Designing a minibinder against a Salmonella PilN family protein

Target, a PilN family protein from Salmonella: MKLLLTAENGRTTALAANIPQLQQRQRQQQARLQRQAQRELTQAWQSILTDLANLLPEQAWLTSLNYQQETLELEGLARTFDALLTLETSLRHYVSFPLNRTGATRQDAQGRWQFHYQLTRSAARERAL

Starting binder: QLSFKFSGANFDESKITAKQFKALLKYAAESLVELDEEKGPDSDPLELIEEALDFVKEALNKQ

The predicted pose of the binder on its target:
């Protein structure tokens, strides 16, 4: 009987099997962490888009949305000056991304108010509330 | 990093209503959860966001 050869081959076989198993476990954990990060980013964007929709008065809309370096840049139009003021006031109280900077405000040929806002993630609000 | 424009070359901004945009933006936000569940772990979150925002743009262009 080949008990010693079986034991040696068993150890070598177990070591060989452990390498793919360890690699699979690492891939599974990395995939799990990546899925969790993806869900958190998607949920954060769902919250941001929902907040922006609720903050917009009925007579204002966006023409562009940019995000980089924790800064959200909004461009858009308001049909009335009252809508523009309502939006600006609402953005100053936006908890997640308070209004940091206002760009030039212009009235176009159709009487609509063009706005440009920069919202920067608050350091105090970046932590869990 | 995200950069998205809702208006395009064929978009007539004189016909958009802010009520329509607000409702479409809420729909896009709600759709992100469904897109994440549907496409699963292989999806890129920024691509999902752009896809949802593209729906808003497409709907506005059909006004």
């Amino acid at each position: 009987m080949k008990l010693l050869l079986t034991a040696e081959n068993g150890r070598t076989t177990a070591l060989a099997a452990n390498i793919p198993q360890l690699q699979q476990r690492q891939r599974q954990q990395q995939a799990r962490l990546q899925r969790q990060a993806q869900r958190e980013l998607t949920q954060a964007w769902q919250s941001i888009l929902t907040d922006l929709a609720n903050l917009l008065p009925e007579q204002a809309w966006l023409t562009s949305l940019n995000y980089q370096q924790e800064t959200l840049e909004l461009e858009g139009l308001a049909r009335t000056f009252d809508a523009l003021l309502t939006l600006e006031t609402s953005l100053r109280h936006y908890v997640s991304f308070p209004l940091n900077r206002t760009g030039a405000t212009r009235q176009d040929a159709q009487g609509r108010w063009q706005f440009h806002y920069q919202l920067t993630r608050s350091a105090a609000r970046e932590r869990a509330l | 990093q995200l950069s998205f424009k809702f208006s395009g070359a064929n978009f007539d901004e004189s016909k958009i209503t802010a009520k329509q945009f607000k409702a479409l933006l809420k729909y896009a936000a709600e759709s992100l959860v469904e897109l994440d569940e549907e496409k699963g772990p292989d999806s890129d979150p920024l691509e999902l966001i752009e896809e949802a925002l593209d729906f808003v743009k497409e709907a506005l262009n059909k006004q």

All structures and binding outcomes here were predicted, and none were measured.

1. Once Q1Y and A18H were made in the binder, the predicted interaction was undermined. Position 1 still touched target Q68, but in helix 1, where alanine had fitted against target E58, Q59 and A60, the bulkier histidine reached only E58. The starting design was kept.

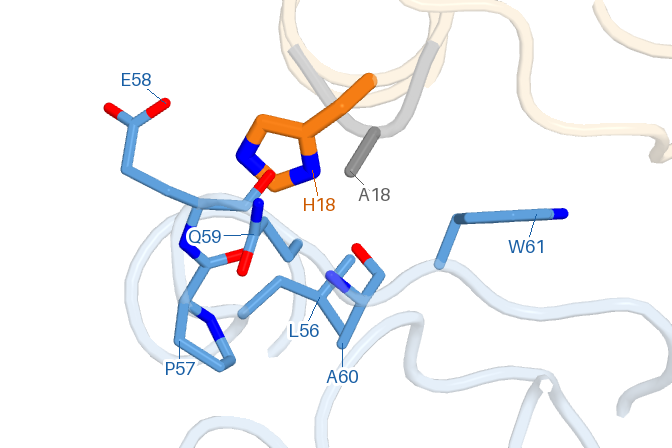
A18H beside target E58, Q59 and A60, with the old side chain gray, the new one orange and target residues blue. Each close-up shows one of several predicted models, with close polar atoms joined by dashes; the text counts only contacts that most of the models share.

2. Predicted binding after F6I, L32Y and L46Y deteriorated sharply. On the binder's strand, I6 kept the backbone hydrogen bond to target T63 but lost phenylalanine's packing against L62 and S64. Both new helical tyrosines touched target W45, evidently without rescuing the combination.

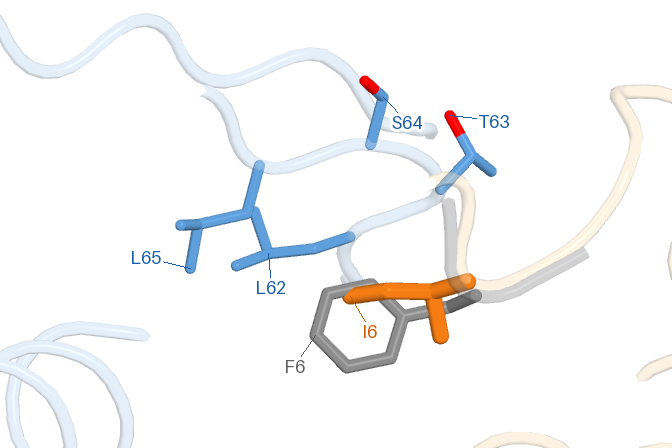
F6I beside target L62, T63 and S64.

3. The K5E, F6V, S14E variant was modelled as a weaker binder. Positions 5 and 14 had little contact before or after. V6 retained only the backbone bond to target T63, suggesting that this site needed a larger hydrophobic side chain. Binder E13 also lost its salt bridge to target R112.

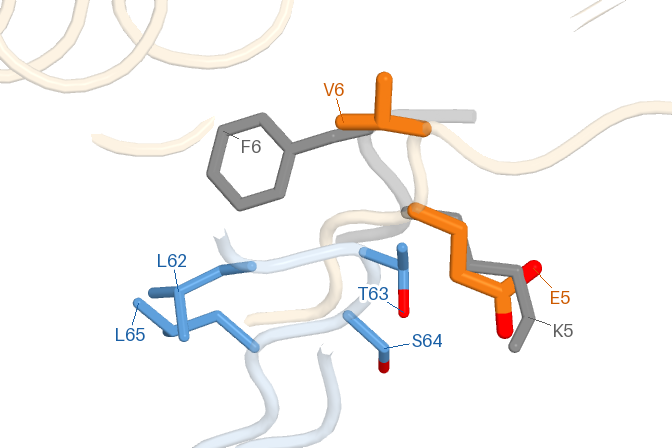
F6V and K5E beside target L62 to L65.

4. With F6Y, I16A and L32N, the predicted interaction was severely undermined, and the binder could not be placed reliably. Polar asparagine may have been a poor substitute for leucine against target W45, but no mutation could be blamed individually.

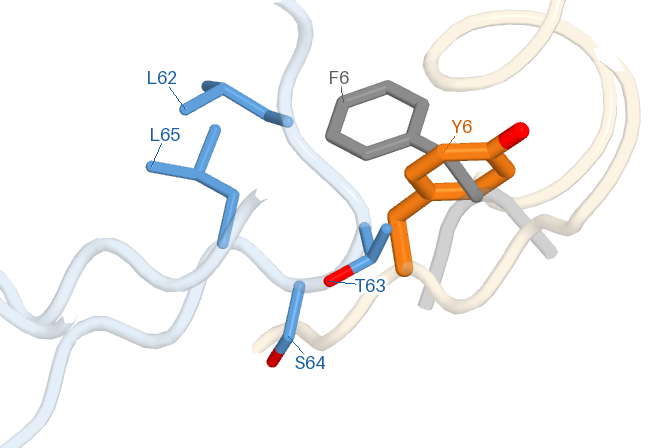
F6Y beside target L62 to L65.

5. Computed binding after E13K and K22F deteriorated greatly. Reversing the charge at loop position 13 broke the salt bridge to target R112. In helix 1, F22 touched target A53 and N54 but could not replace lysine's hydrogen bonds to the backbone of A53, N54 and L56.

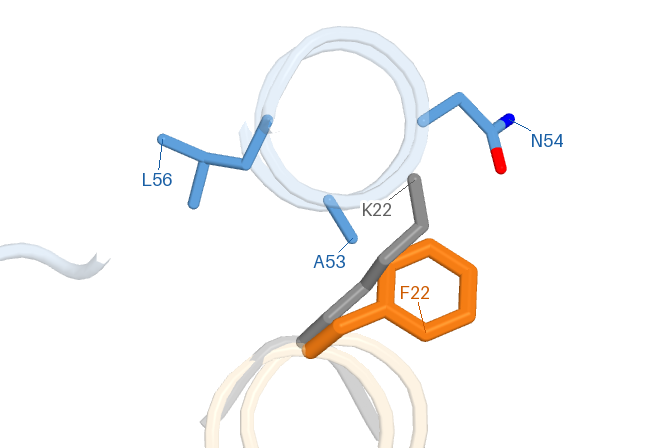
K22F beside target A53, N54 and L56.

6. The A18P, P41G variant was modelled as a stronger binder and became the best design so far. Proline, well suited to the start of a helix, retained target E58 and Q59 and exchanged A60 for W61 and R79. Loop residue G41 largely withdrew from target R35, while binder V33 gained target Q43 and Q46. Either mutation may have helped, and both were carried forward.

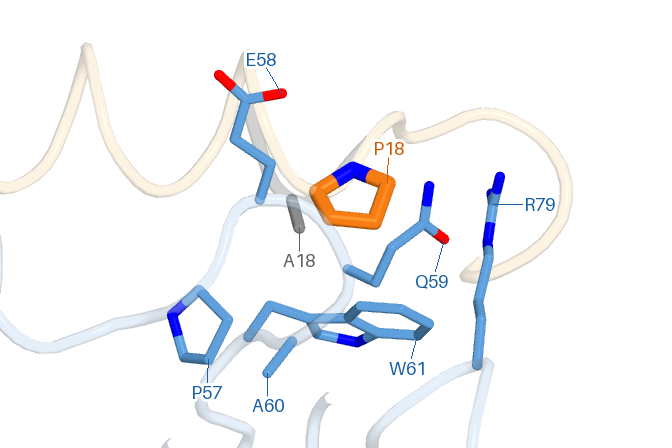
A18P beside target E58, Q59, W61 and R79.

7. Once K5A, F6Y and V33Y were made, the predicted interaction was weakened. Y6 left target L62 and T63 for S64 and L65, suggesting that the strand had slipped. Position 5 remained peripheral, and Y33 in helix 1 lost valine's packing against target Q43 and Q46.

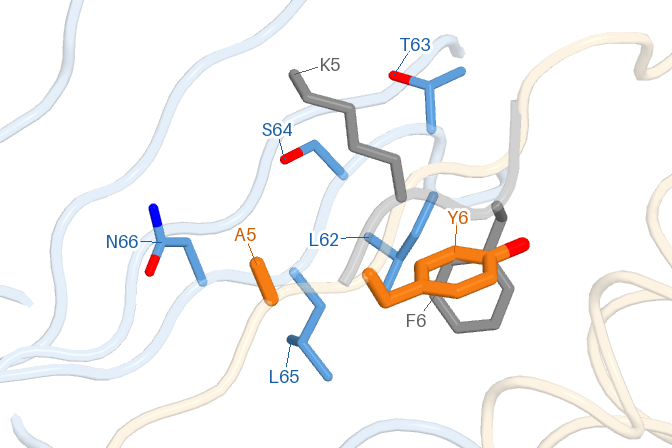
F6Y and K5A beside target L62 to N66, with the old binder superimposed on the new pose.

8. Predicted binding after L2V, F6N and D36E deteriorated markedly. V2 and N6 kept their backbone bonds, but V2 lost packing against target L65, and N6 against L62 and T63. Although E36 gained target R39 and T42, strand pairing without hydrophobic packing appeared insufficient.

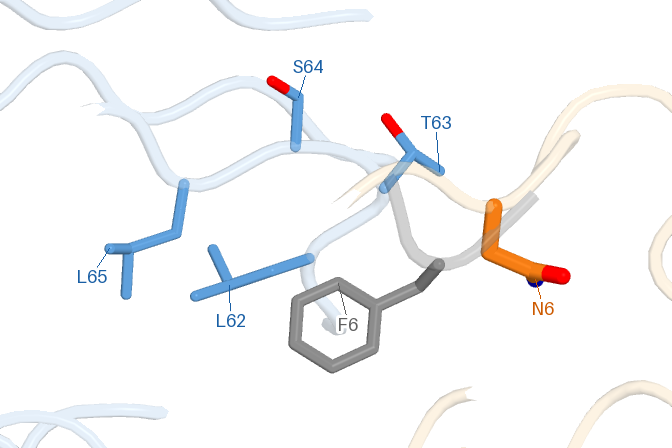
F6N beside target L62 to L65.

9. The Q1N, F4H, T17I variant seemed about as good a binder when modelled, and was not adopted. N1 released target Q68, H4 lost the backbone bond to target L65, and I17 no longer grazed target R79. These contacts appeared dispensable in this arrangement.

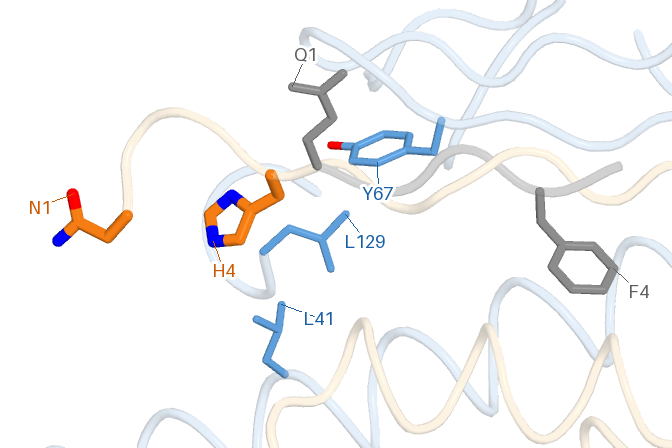
F4H and Q1N with target L41 and Y67, the old binder superimposed on the new pose.

10. With K26N, V33S and P45L, the predicted interaction was undermined. In helix 1, the shorter N26 lost the hydrogen bond to target N54, and S33 bonded to target Q46 without valine's packing. These losses may have outweighed a gain in helix 2, where L45 reached beyond target L41 to T42 and W45.

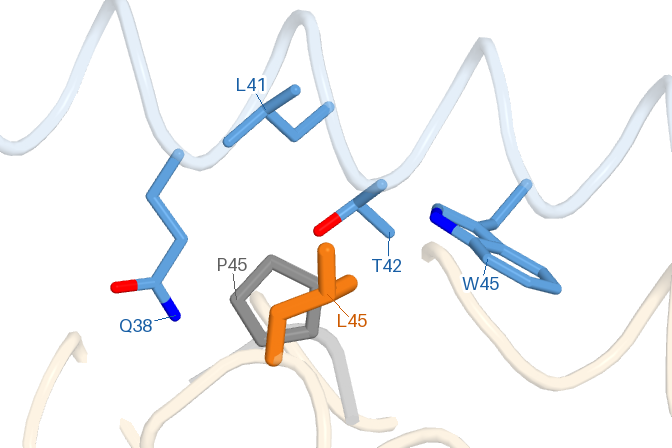
P45L beside target L41, T42 and W45.

11. Computed binding after K5I, L32E and V33I deteriorated steeply. Position 5 stayed marginal, and I33 traded target Q43 for T42. E32 lost leucine's packing against target W45 and Q46, a plausible cause because a carboxylate is costly to bury against an aromatic ring.

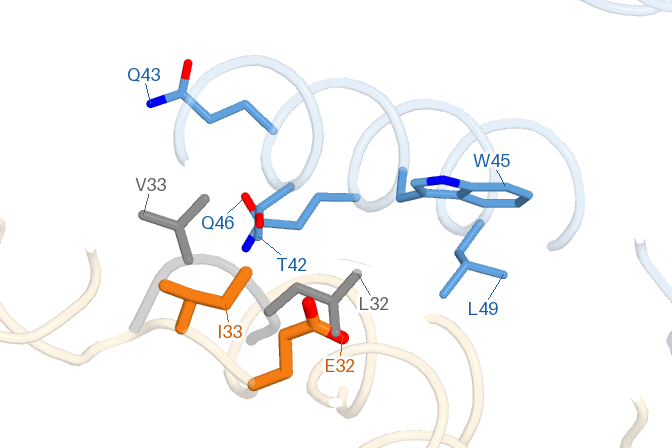
L32E and V33I beside target T42, Q43, W45 and Q46.

12. The Q1E, G8F, P45F variant was modelled as a stronger binder and became the best design so far. E1 released target Q68, while F45 added target T42 and W45 to proline's contact with L41. Loop position 8, previously unengaged, took over the packing on target L62 and T63 and the backbone bond to T63. The strand pairing thus shifted by two residues, matching binder F6 with target L65 and binder F4 with target Y67. Either new ring may have contributed.

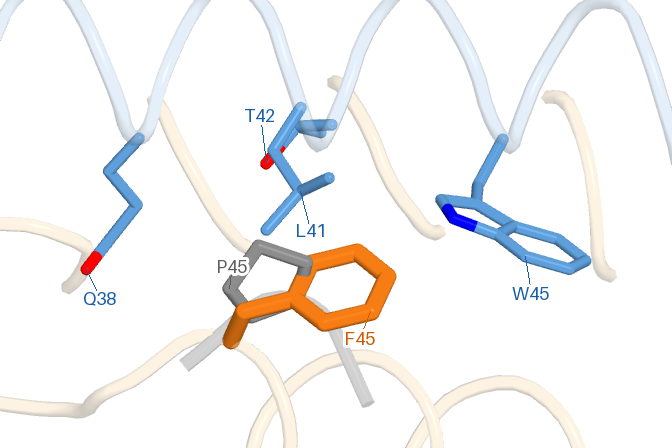
P45F beside target L41, T42 and W45.

13. Once L2M, F4L and F45Y were made, the predicted interaction was roughly preserved, and the mutations were set aside. Positions 2 and 4 both lost packing against target W45 and Y67, though L4 kept its backbone bond. Y45 still covered target L41 and W45, and new contacts elsewhere, including binder K19 with target E58, may have compensated.

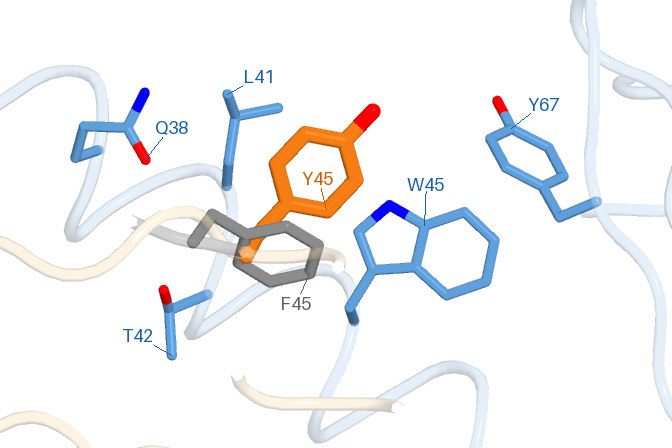
F45Y beside target L41, T42, W45 and Y67.

14. Predicted binding after F8K and L32Q deteriorated drastically, leaving no dependable model of the complex. Charged and polar side chains had replaced the hydrophobic ones against target L62 and W45, probably removing two anchors at once.

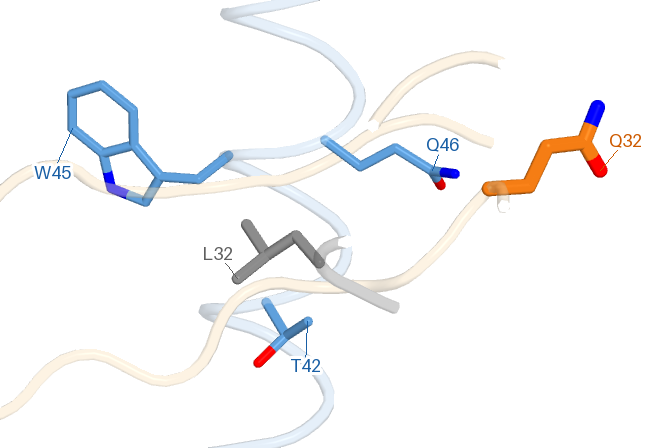
L32Q beside target T42, W45 and Q46, with the variant superimposed on the earlier pose.

15. The P18K, A29H, D44S variant was predicted to be a far weaker binder, and its placement was uncertain. P18 had rested against target Q59, W61 and R79, and A29 against target Q46 and L49, whereas D44 had been peripheral. Histidine may have been too large for the space at position 29, but no contacts could confirm this.

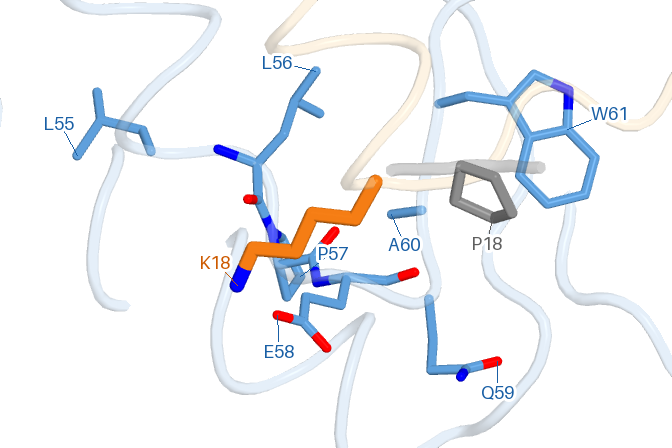
P18K beside target E58, Q59 and W61, with the variant superimposed on the earlier pose.

16. With K22I, A29H and V33Y, all in helix 1, the predicted interaction was severely undermined, and no reliable complex emerged. Isoleucine could not supply lysine's hydrogen bond to the backbone of target L56, and the two rings may have crowded target Q46.

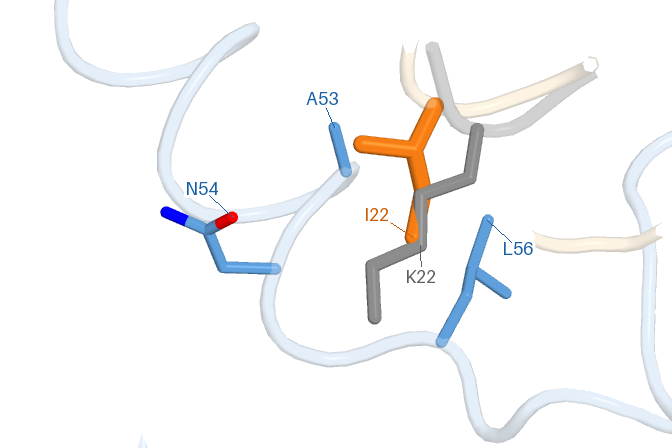
K22I beside target A53, N54 and L56.

17. Predicted binding after F6V, S7D and F45V improved, and all three were carried forward. On the strand, D7 turned a glancing contact into a hydrogen bond with target S64. V45 touched the same target residues as phenylalanine had, and V6 kept the backbone bond to target L65. Valine was probably tolerated at position 6 because, unlike in round 3, binder F8 now covered target L62.

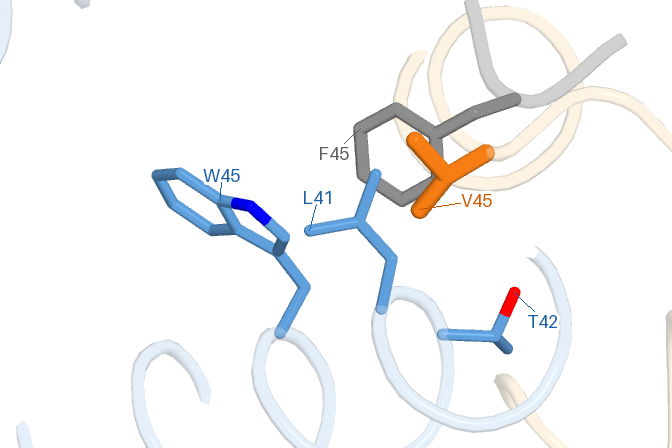
F45V beside target L41, T42 and W45.

18. The L2F, F8V, E30D variant was modelled as a much weaker binder. F2 gained target L41, but V8 held only target T63 and lost L62, echoing the smaller replacements at position 6 in rounds 2 and 3. In helix 1, D30 also lost the backbone hydrogen bond to target Q46 and packing against T50, so the cause may have been shared.

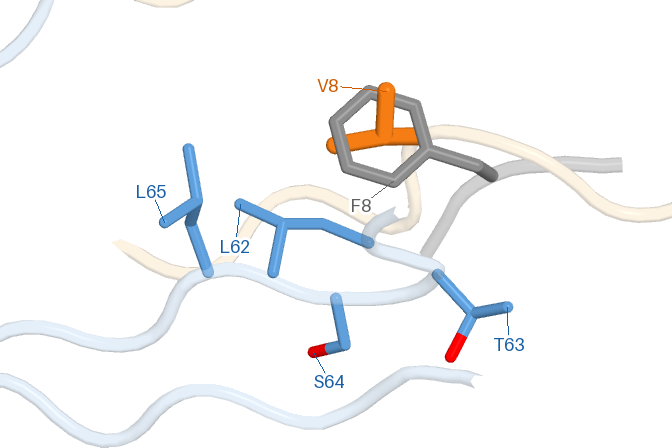
F8V beside target L62 to L65.

The best design overall came from round 17 and was predicted to bind far better than the start. It carried Q1E, F6V, S7D, G8F, A18P, P41G and P45V.

Final binder: ELSFKVDFANFDESKITPKQFKALLKYAAESLVELDEEKGGDSDVLELIEEALDFVKEALNKQ

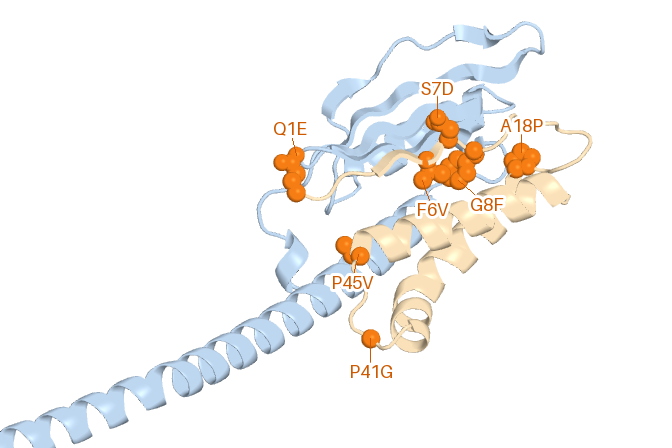
The final complex, with the target pale blue, the binder pale orange and side chains that differ from the start as orange spheres.

The predictions favored a binder strand paired with target T63, L65 and Y67, with a phenylalanine covering target L62, supplied first by position 6 and later by position 8. Beside it, binder D7 offered a hydrogen bond to target S64. They also favored hydrophobic cover for target L41, T42 and W45, from leucine at binder position 32 and valine or an aromatic residue at 45. Along helix 1, the favored pattern was proline at 18, hydrogen-bonding lysines at 22 and 26, and compact nonpolar residues at 29 and 33, while binder E13 met target R79 and R112 from the preceding loop.

Because mutations always came in groups, these preferences remained inferences. The predictions argued against shrinking the ring over target L62 or making it polar, putting polar or charged residues at binder position 32, removing the hydrogen-bond donor at 22, and crowding 29 and 33 with rings.